# A minibinder against a DPANN hydrogenase maturation protease

The binder covered a largely helical surface of a hydrogenase maturation protease from the DPANN group, where exposed hydrophobic side chains lay among charged ones, bordered by loops. All structures and binding effects described here came from computational prediction, not measurement.

Target: MRILVFGNPLVPRDSIALQALPFLQERFPDIEFVEFDAVESLEKEGPEPIILDCVQGIPHCEIITDLARLERASRQVSMHDFDLRETLFLLHKMGLIKKTQIIAIPVQYGLEPAVQEVTELIQELLEQEKN

Starting binder: PSPEEREEDFIAREEEKVRVLVAFAADMLDAKRAGDARAAAPFRRKLKERIAELYRFLGENQEFRRDTPYAERLLRRWERLLLG

Modelled complex:
């Protein structure tokens, strides 16, 4: 399993996924966690990427598969806040991505509850792979 | 207008330009999927114009940007992905 980890290290409320990464790697040594952003070749990661990112408008960590639920996590004034939603939308339109699963962490969430809840969601995804 | 209001106006204008750019890209991709290269050509031309406009807009508003080289790389990535 390969999980693409998104975040803006310049914005603390948008960096919880990056902060969680060392703890998740320790818990899942067989999962490849890769730091990623919108300038990299996301389409080369396969047609069904699994993404870890901060998302606005959710009360707890959850898996999102509907891109319409993605909102801007930040009011940062820069193109790297230019959002993952738009990139994923265009890649789906092009047929380069067929299914996207986003392990979503609420914006401004706590690190410890994020690590715990994301661990549970990853365990659910691993269980689904057995089928 | 206050500095906060000027930044909010910049963000709103940037978002609108991005929405327009993505709409033309989506229209171009829809035409290509239908096999209609003649219908795709006007949208491809408009998309090129909107990318150039966004480059100029970002360059003219550098005071609101923390990472202009990143933004330019992202736009080049989109340009290559959609047009190249």
């Amino acid at each position: 399993m390969r999980i693409l980890v998104f975040g803006n290290p310049l914005v603390p409320r948008d960096s919880i996924a990056l902060q969680a990464l060392p703890f998740l790697q320790e818990r899942f040594p067989d999962i490849e966690f890769v730091e990623f952003d919108a300038v990299e070749s996301l389409e080369k990661e396969g047609p069904e990427p699994i993404i870890l990112d901060c998302v606005q408008g959710i009360p707890h960590c959850e898996i999102i598969t509907d891109l319409a639920r993605l909102e801007r996590a930040s009011r940062q004034v820069s193109m790297h806040d230019f959002d993952l939603r738009e990139t994923l939308f265009l890649l789906h339109k092009m047929g380069l991505i067929k299914k996207t699963q986003i392990i979503a962490i609420p914006v401004q969430y706590g690190l410890e509850p994020a690590v715990q809840e994301v661990t549970e969601l990853i365990q659910e995804l691993l269980e689904q792979e057995k089928n | 207008p206050s500095p906060e209001e000027r930044e909010e106006d910049f963000i709103a204008r940037e978002e609108e330009k991005v929405r327009v750019l993505v709409a033309f890209a989506a229209d171009m991709l829809d035409a290509k999927r239908a096999g209609d290269a003649r219908a795709a050509a006007p949208f491809r031309r408009k998309l090129k114009e909107r990318i150039a406009e966004l480059y100029r807009f970002l360059g003219e508003n550098q005071e609101f940007r923390r990472d202009t080289p990143y933004a330019e790389r992202l736009l080049r990535r989109w340009e290559r992905l959609l047009l190249g």

The binder met this surface mainly with helices 1 and 3. Each step mutated the reference, meaning the best design so far, and was compared with it.

## Helix 3 and the edges of the site

The first step, R66S/L81W, in the loop before helix 3 and near that helix's end, was predicted to strengthen binding. L81 had reached only target M94, whereas the broad tryptophan ring also lay against target E43, T87 and L91. S66 merely grazed target M79. The wider packing was the likelier cause, although neither mutation was tested alone. This design became the reference.

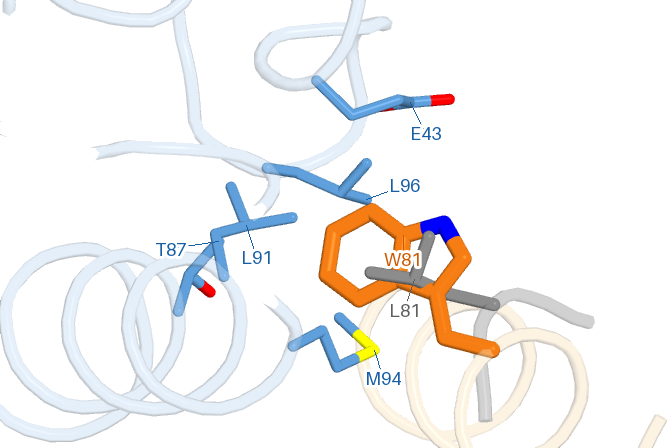
L81W beside target E43, T87, L91 and M94, with the old side chain gray, the new one orange and target residues blue. Throughout, dashed lines are the polar contacts of just the one model drawn; the discussion ignores those that don't recur across predictions.

With E8L/Y70I/A71L, in helices 1 and 3, the modelled interface deteriorated sharply. L8 lost the salt bridge to target R75. I70 kept target V39 but gave up D37 and the hydrogen bond to the A38 backbone, while L71 met target M79 in place of F82. Losing polar partners may have mattered, but the mutations could not be separated.

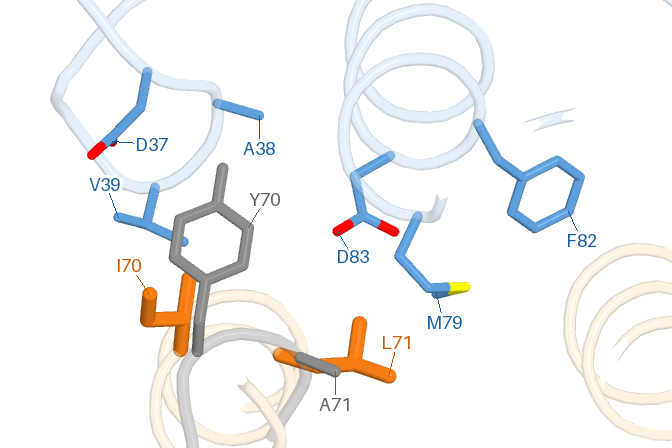
Y70I and A71L near target D37, A38, V39, M79 and F82.

## Along helix 1

L29F, late in helix 1, was predicted to impair binding severely. The leucine had rested against target K93 and M94, and with phenylalanine no reliable complex emerged. A rigid ring was probably too bulky for that space.

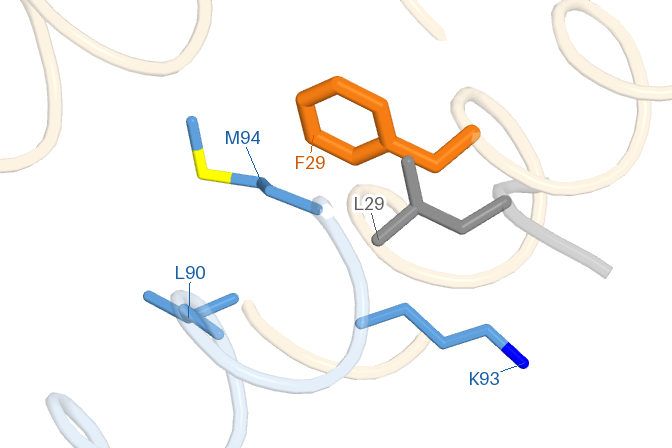
L29F beside target L90, K93 and M94.

E8A/E15K/W81L, spanning both helices, left predicted binding essentially unchanged, and the reference stayed. Both glutamates lost their salt bridges, to target R75 and R72, while K15 paired with target D81 and touched F82. L81 held only target L91 and M94. The new contacts may have offset the smaller side chain at 81, and the bridge to R75 appeared dispensable.

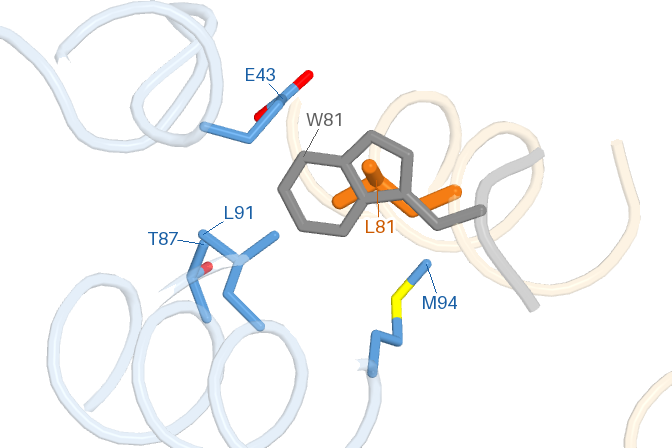
W81L beside target E43, T87, L91 and M94.

A26G, in helix 1, also made little difference to predicted binding and was not kept. The alanine had touched target F89 and K93, while glycine only brushed K93. That methyl group seemed to contribute little.

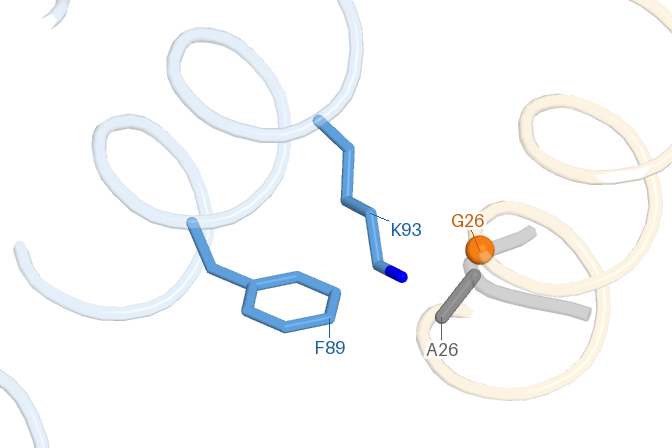
A26G opposite target F89 and K93.

I11F/S66F/L82Q, in helix 1, the loop and the end of helix 3, was predicted to bind far worse. I11 had lain against target R75 and V77, S66 had skimmed M79, and L82 had skimmed L90 and M94. The variant had no dependable placement, so crowding by the new rings and the loss of a hydrophobic leucine both remained possible causes.

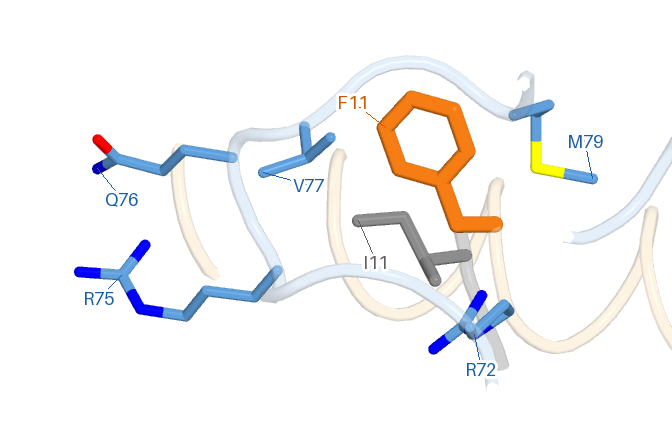
I11F near target R72, R75, V77 and M79.

## The hydrophobic centre

L29I/L74V/W78Y, one mutation in helix 1 and two in helix 3, was predicted to weaken binding greatly. L29 had met target K93 and M94, and L74 had covered A38, V39, F82 and D83. W78 had spanned target F82, E86, T87 and L90, hydrogen-bonding to T87. The model could not place the variant with confidence. These conservative substitutions still changed size or branching, which closely fitted positions may not have tolerated.

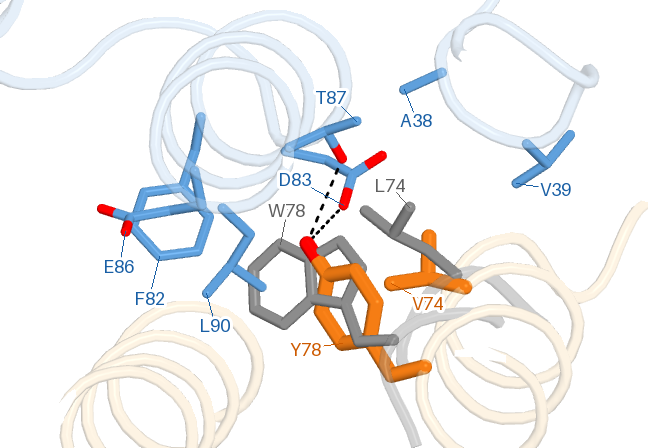
W78Y and L74V facing target V39, F82, D83, E86, T87 and L90.

After A25M, in helix 1, predicted binding was greatly reduced. The alanine had made only slight contact with target L90, yet methionine left the binder without a credible docked position. A small residue was probably needed to let the helices sit close, either to the target or to each other.

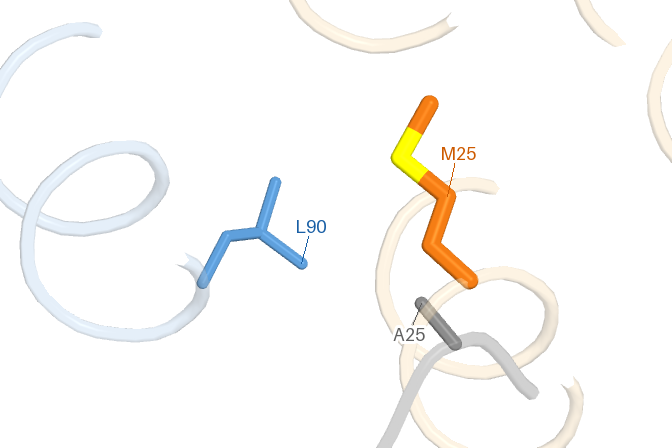
A25M beside target L90.

## The charged margins

Y70R, early in helix 3, was predicted to improve binding. Tyrosine had lain against target D37 and V39 and hydrogen-bonded to the A38 backbone. Arginine kept V39 and formed salt bridges with target D37 and D83. As the only mutation, it suggested that a long, positive side chain suited this acidic pair. It was carried into the new reference.

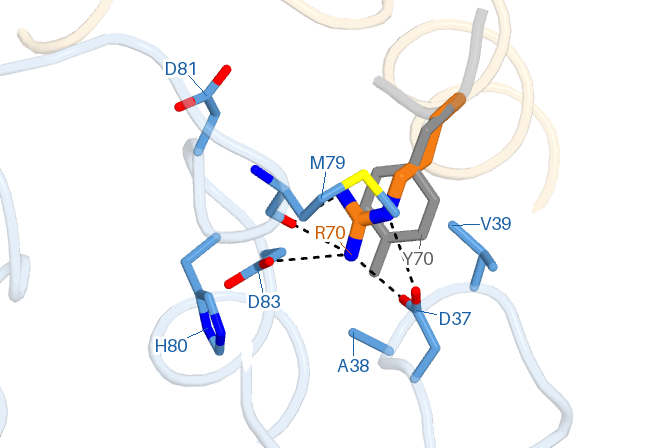
Y70R among target D37, A38, V39 and D83.

A25H/L29R/D30A, all in helix 1, was predicted to bind much worse, and no trustworthy complex was obtained. It enlarged the alanine near target L90, put a positive charge where leucine had met target K93 and M94, and removed the aspartate that paired with K93. Crowding or charge repulsion could each have been responsible.

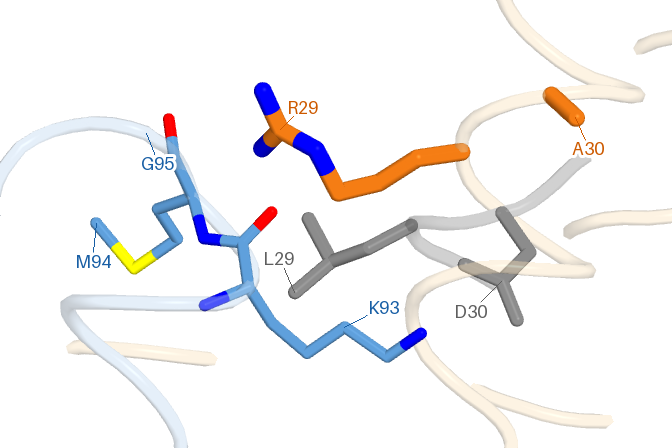
L29R and D30A near target K93 and M94, with the variant laid onto the earlier design's pose.

F64Q/R77M/W78Y, in the loop and helix 3, greatly reduced predicted binding. F64 had only grazed target V77, but R77 had bound the target's V39 backbone and E43, and W78 had contacted E86, T87 and L90. The variant found no convincing placement. Methionine could not supply arginine's polar bonds, and the recurrence of W78Y in a steep loss cast suspicion on it without isolating it.

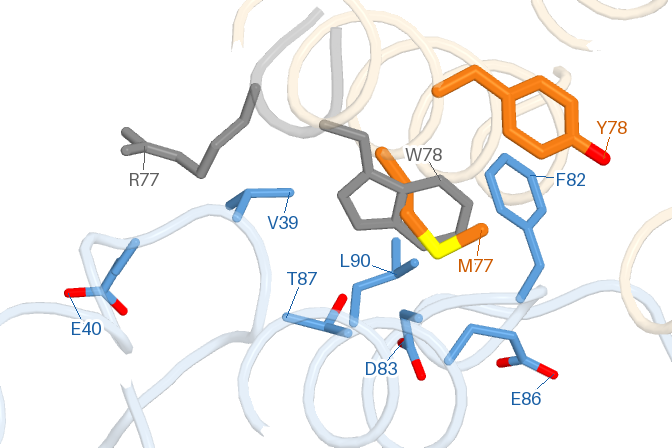
R77M and W78Y near target V39, E86, T87 and L90, with the variant superposed on the earlier design's pose.

D30S/F64M/R70V, in helix 1, the loop and helix 3, was predicted to impair binding heavily, again leaving the complex uncertain. It removed the charges that had paired with target K93, D37 and D83, and altered a residue lightly touching target V77. The lost salt bridges were a plausible cause, though F64 might also have supported the binder's fold.

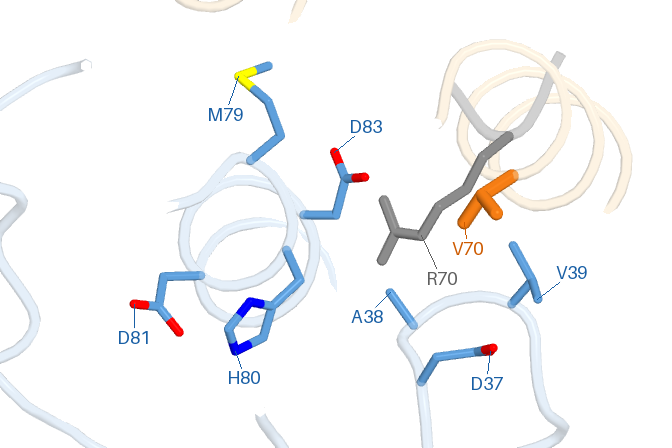
R70V near target D37, V39 and D83.

## Around target F82 and the V39 loop

With E14Y/V22I/R77K, two mutations in helix 1 and one in helix 3, the modelled interface improved. E14 had hardly reached target F82, whereas tyrosine lay across M79, F82 and D83 and hydrogen-bonded to D83. Position 22 shifted from target E86 and F89 to the more hydrophobic pair F89 and L90. K77 gave up the salt bridge to target E43 but bonded to the backbone of A38 and E40 as well as V39, as suits an amino group facing loop carbonyls. No mutation could be credited individually, and all three entered the reference.

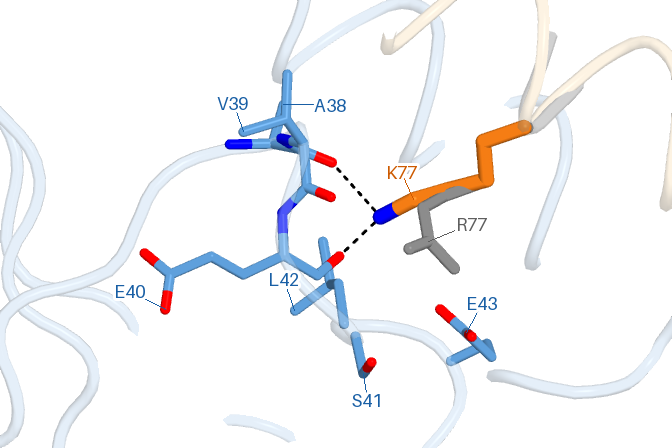
R77K beside target A38, V39, E40 and E43.

E15F, in helix 1, left predicted binding about level and was not adopted. The ring added target V77 and M79 to the existing contact with F82, but the extra packing brought no evident gain.

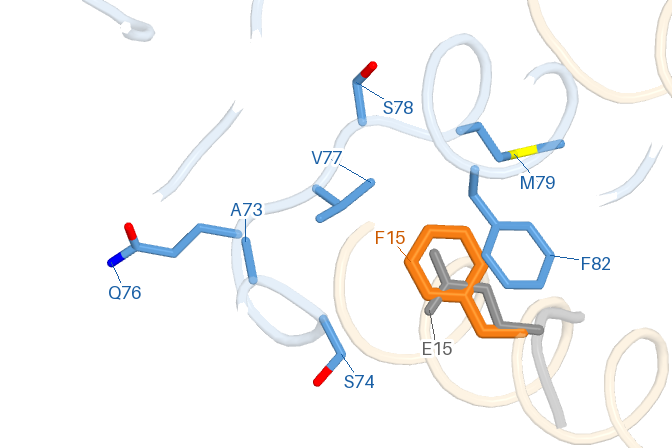
E15F near target V77, M79 and F82.

V18I/W81Y, in helices 1 and 3, was predicted to weaken binding markedly. I18 met target F82 and E86 just as valine had. Y81 lost target T87 but kept E43, L91 and M94, adding a hydrogen bond to E43. These modest differences did not explain so large a loss.

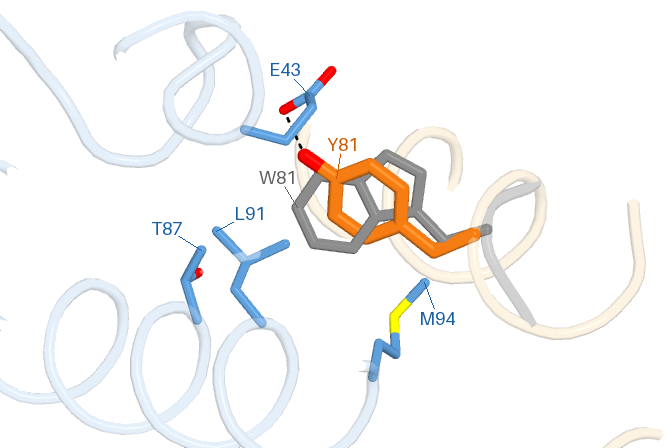
W81Y beside target E43, T87, L91 and M94.

Predicted binding was effectively unchanged by E15R/R73K, in helices 1 and 3, so the reference stood. R15 still touched target F82 despite the reversed charge, and K73 loosened arginine's contact with target V39. Neither position seemed demanding.

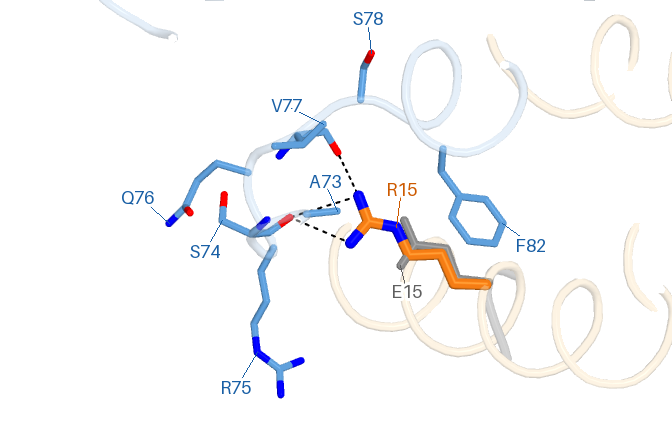
E15R near target R75, V77 and F82.

E15A/A26F, both in helix 1, was predicted to bind about as well as the reference and was set aside. A15 still reached target F82. F26 added target L90 to F89 and K93, but binder I22 lost target F89 and binder L29 lost target M94. The ring seemed to redistribute packing more than add to it.

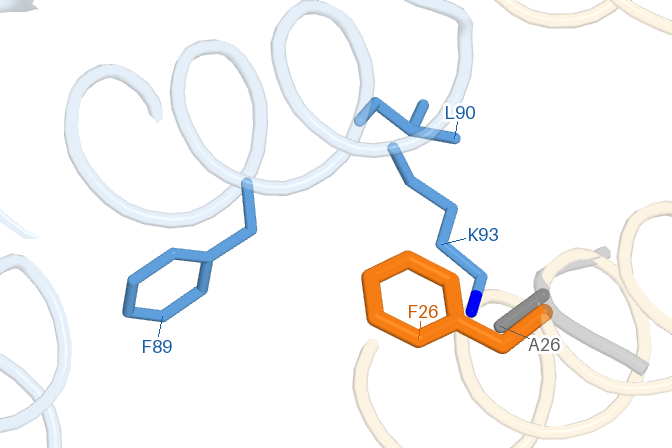
A26F opposite target F89, L90 and K93.

## The face of helix 3

R73F/W81S, both in helix 3, was predicted to bind worse. F73 kept the contact with target V39, but serine retained only target M94, giving up E43, T87 and L91. Binder K77 also lost its bond to the target's A38 backbone while gaining a salt bridge to E43. The reduced coverage at 81 was the likeliest cause.

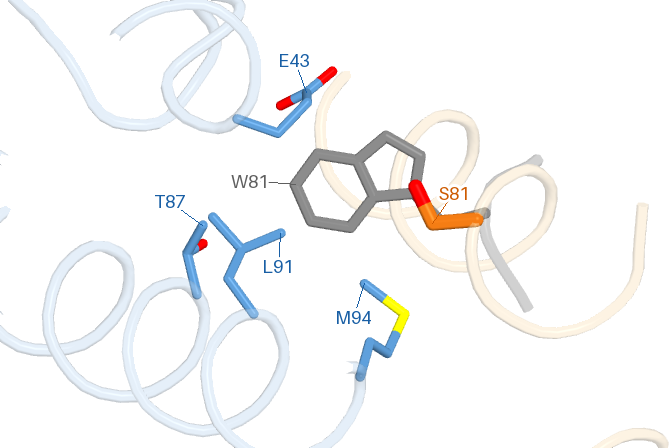
W81S beside target E43, T87, L91 and M94.

R70Y/W81L restored two starting residues of helix 3, and predicted binding was reduced. Y70 regained the hydrogen bond to the target's A38 backbone but lost the salt bridges to D37 and D83. L81 kept target E43 and M94 but not T87 or L91. The result agreed with the earlier gain from Y70R and left the share due to position 81 open.

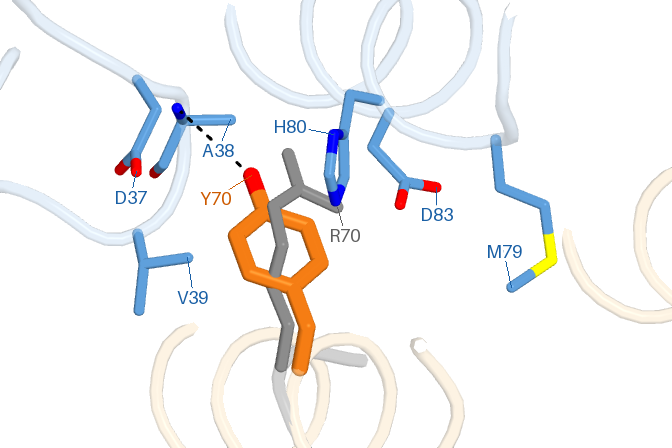
R70Y among target D37, A38, V39, H80 and D83.

## What the target wants from a binder

The best design carried E14Y/V22I/R66S/Y70R/R77K/L81W. It was predicted to bind far better than the start, with a confidently modelled interface.

Final binder: PSPEEREEDFIARYEEKVRVLIAFAADMLDAKRAGDARAAAPFRRKLKERIAELYRFLGENQEFRSDTPRAERLLRKWERWLLG

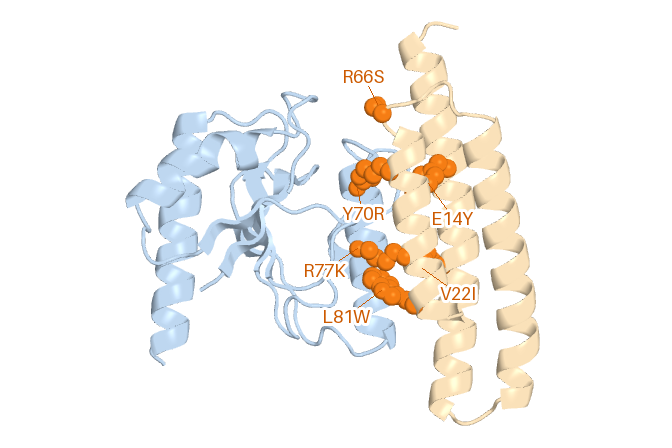
The final complex, with the target pale blue, the binder pale orange and side chains that differ from the start as orange spheres.

The predictions favored a closely fitted hydrophobic centre with complementary polar groups around it. The clearest gain came from arginine at binder position 70, facing target D37 and D83. Support from combined mutations pointed to tryptophan at 81 over target T87, L91 and M94, tyrosine at 14 over M79, F82 and D83, isoleucine at 22 against F89 and L90, and lysine at 77 against the A38–E40 backbone. Binder V18, L74 and W78 in the centre, and D30 opposite target K93, appeared worth keeping, although each was changed only alongside other residues.

The predictions argued most directly against enlarging binder A25 or placing a ring at L29, since A25M and L29F each caused a large loss alone. They also discouraged short, branched hydrophobic residues at 70, though those were tried only in combination. Binder positions 15 and 26 accepted small and large side chains without predicted benefit, so additional contacts alone were no sign of a better design.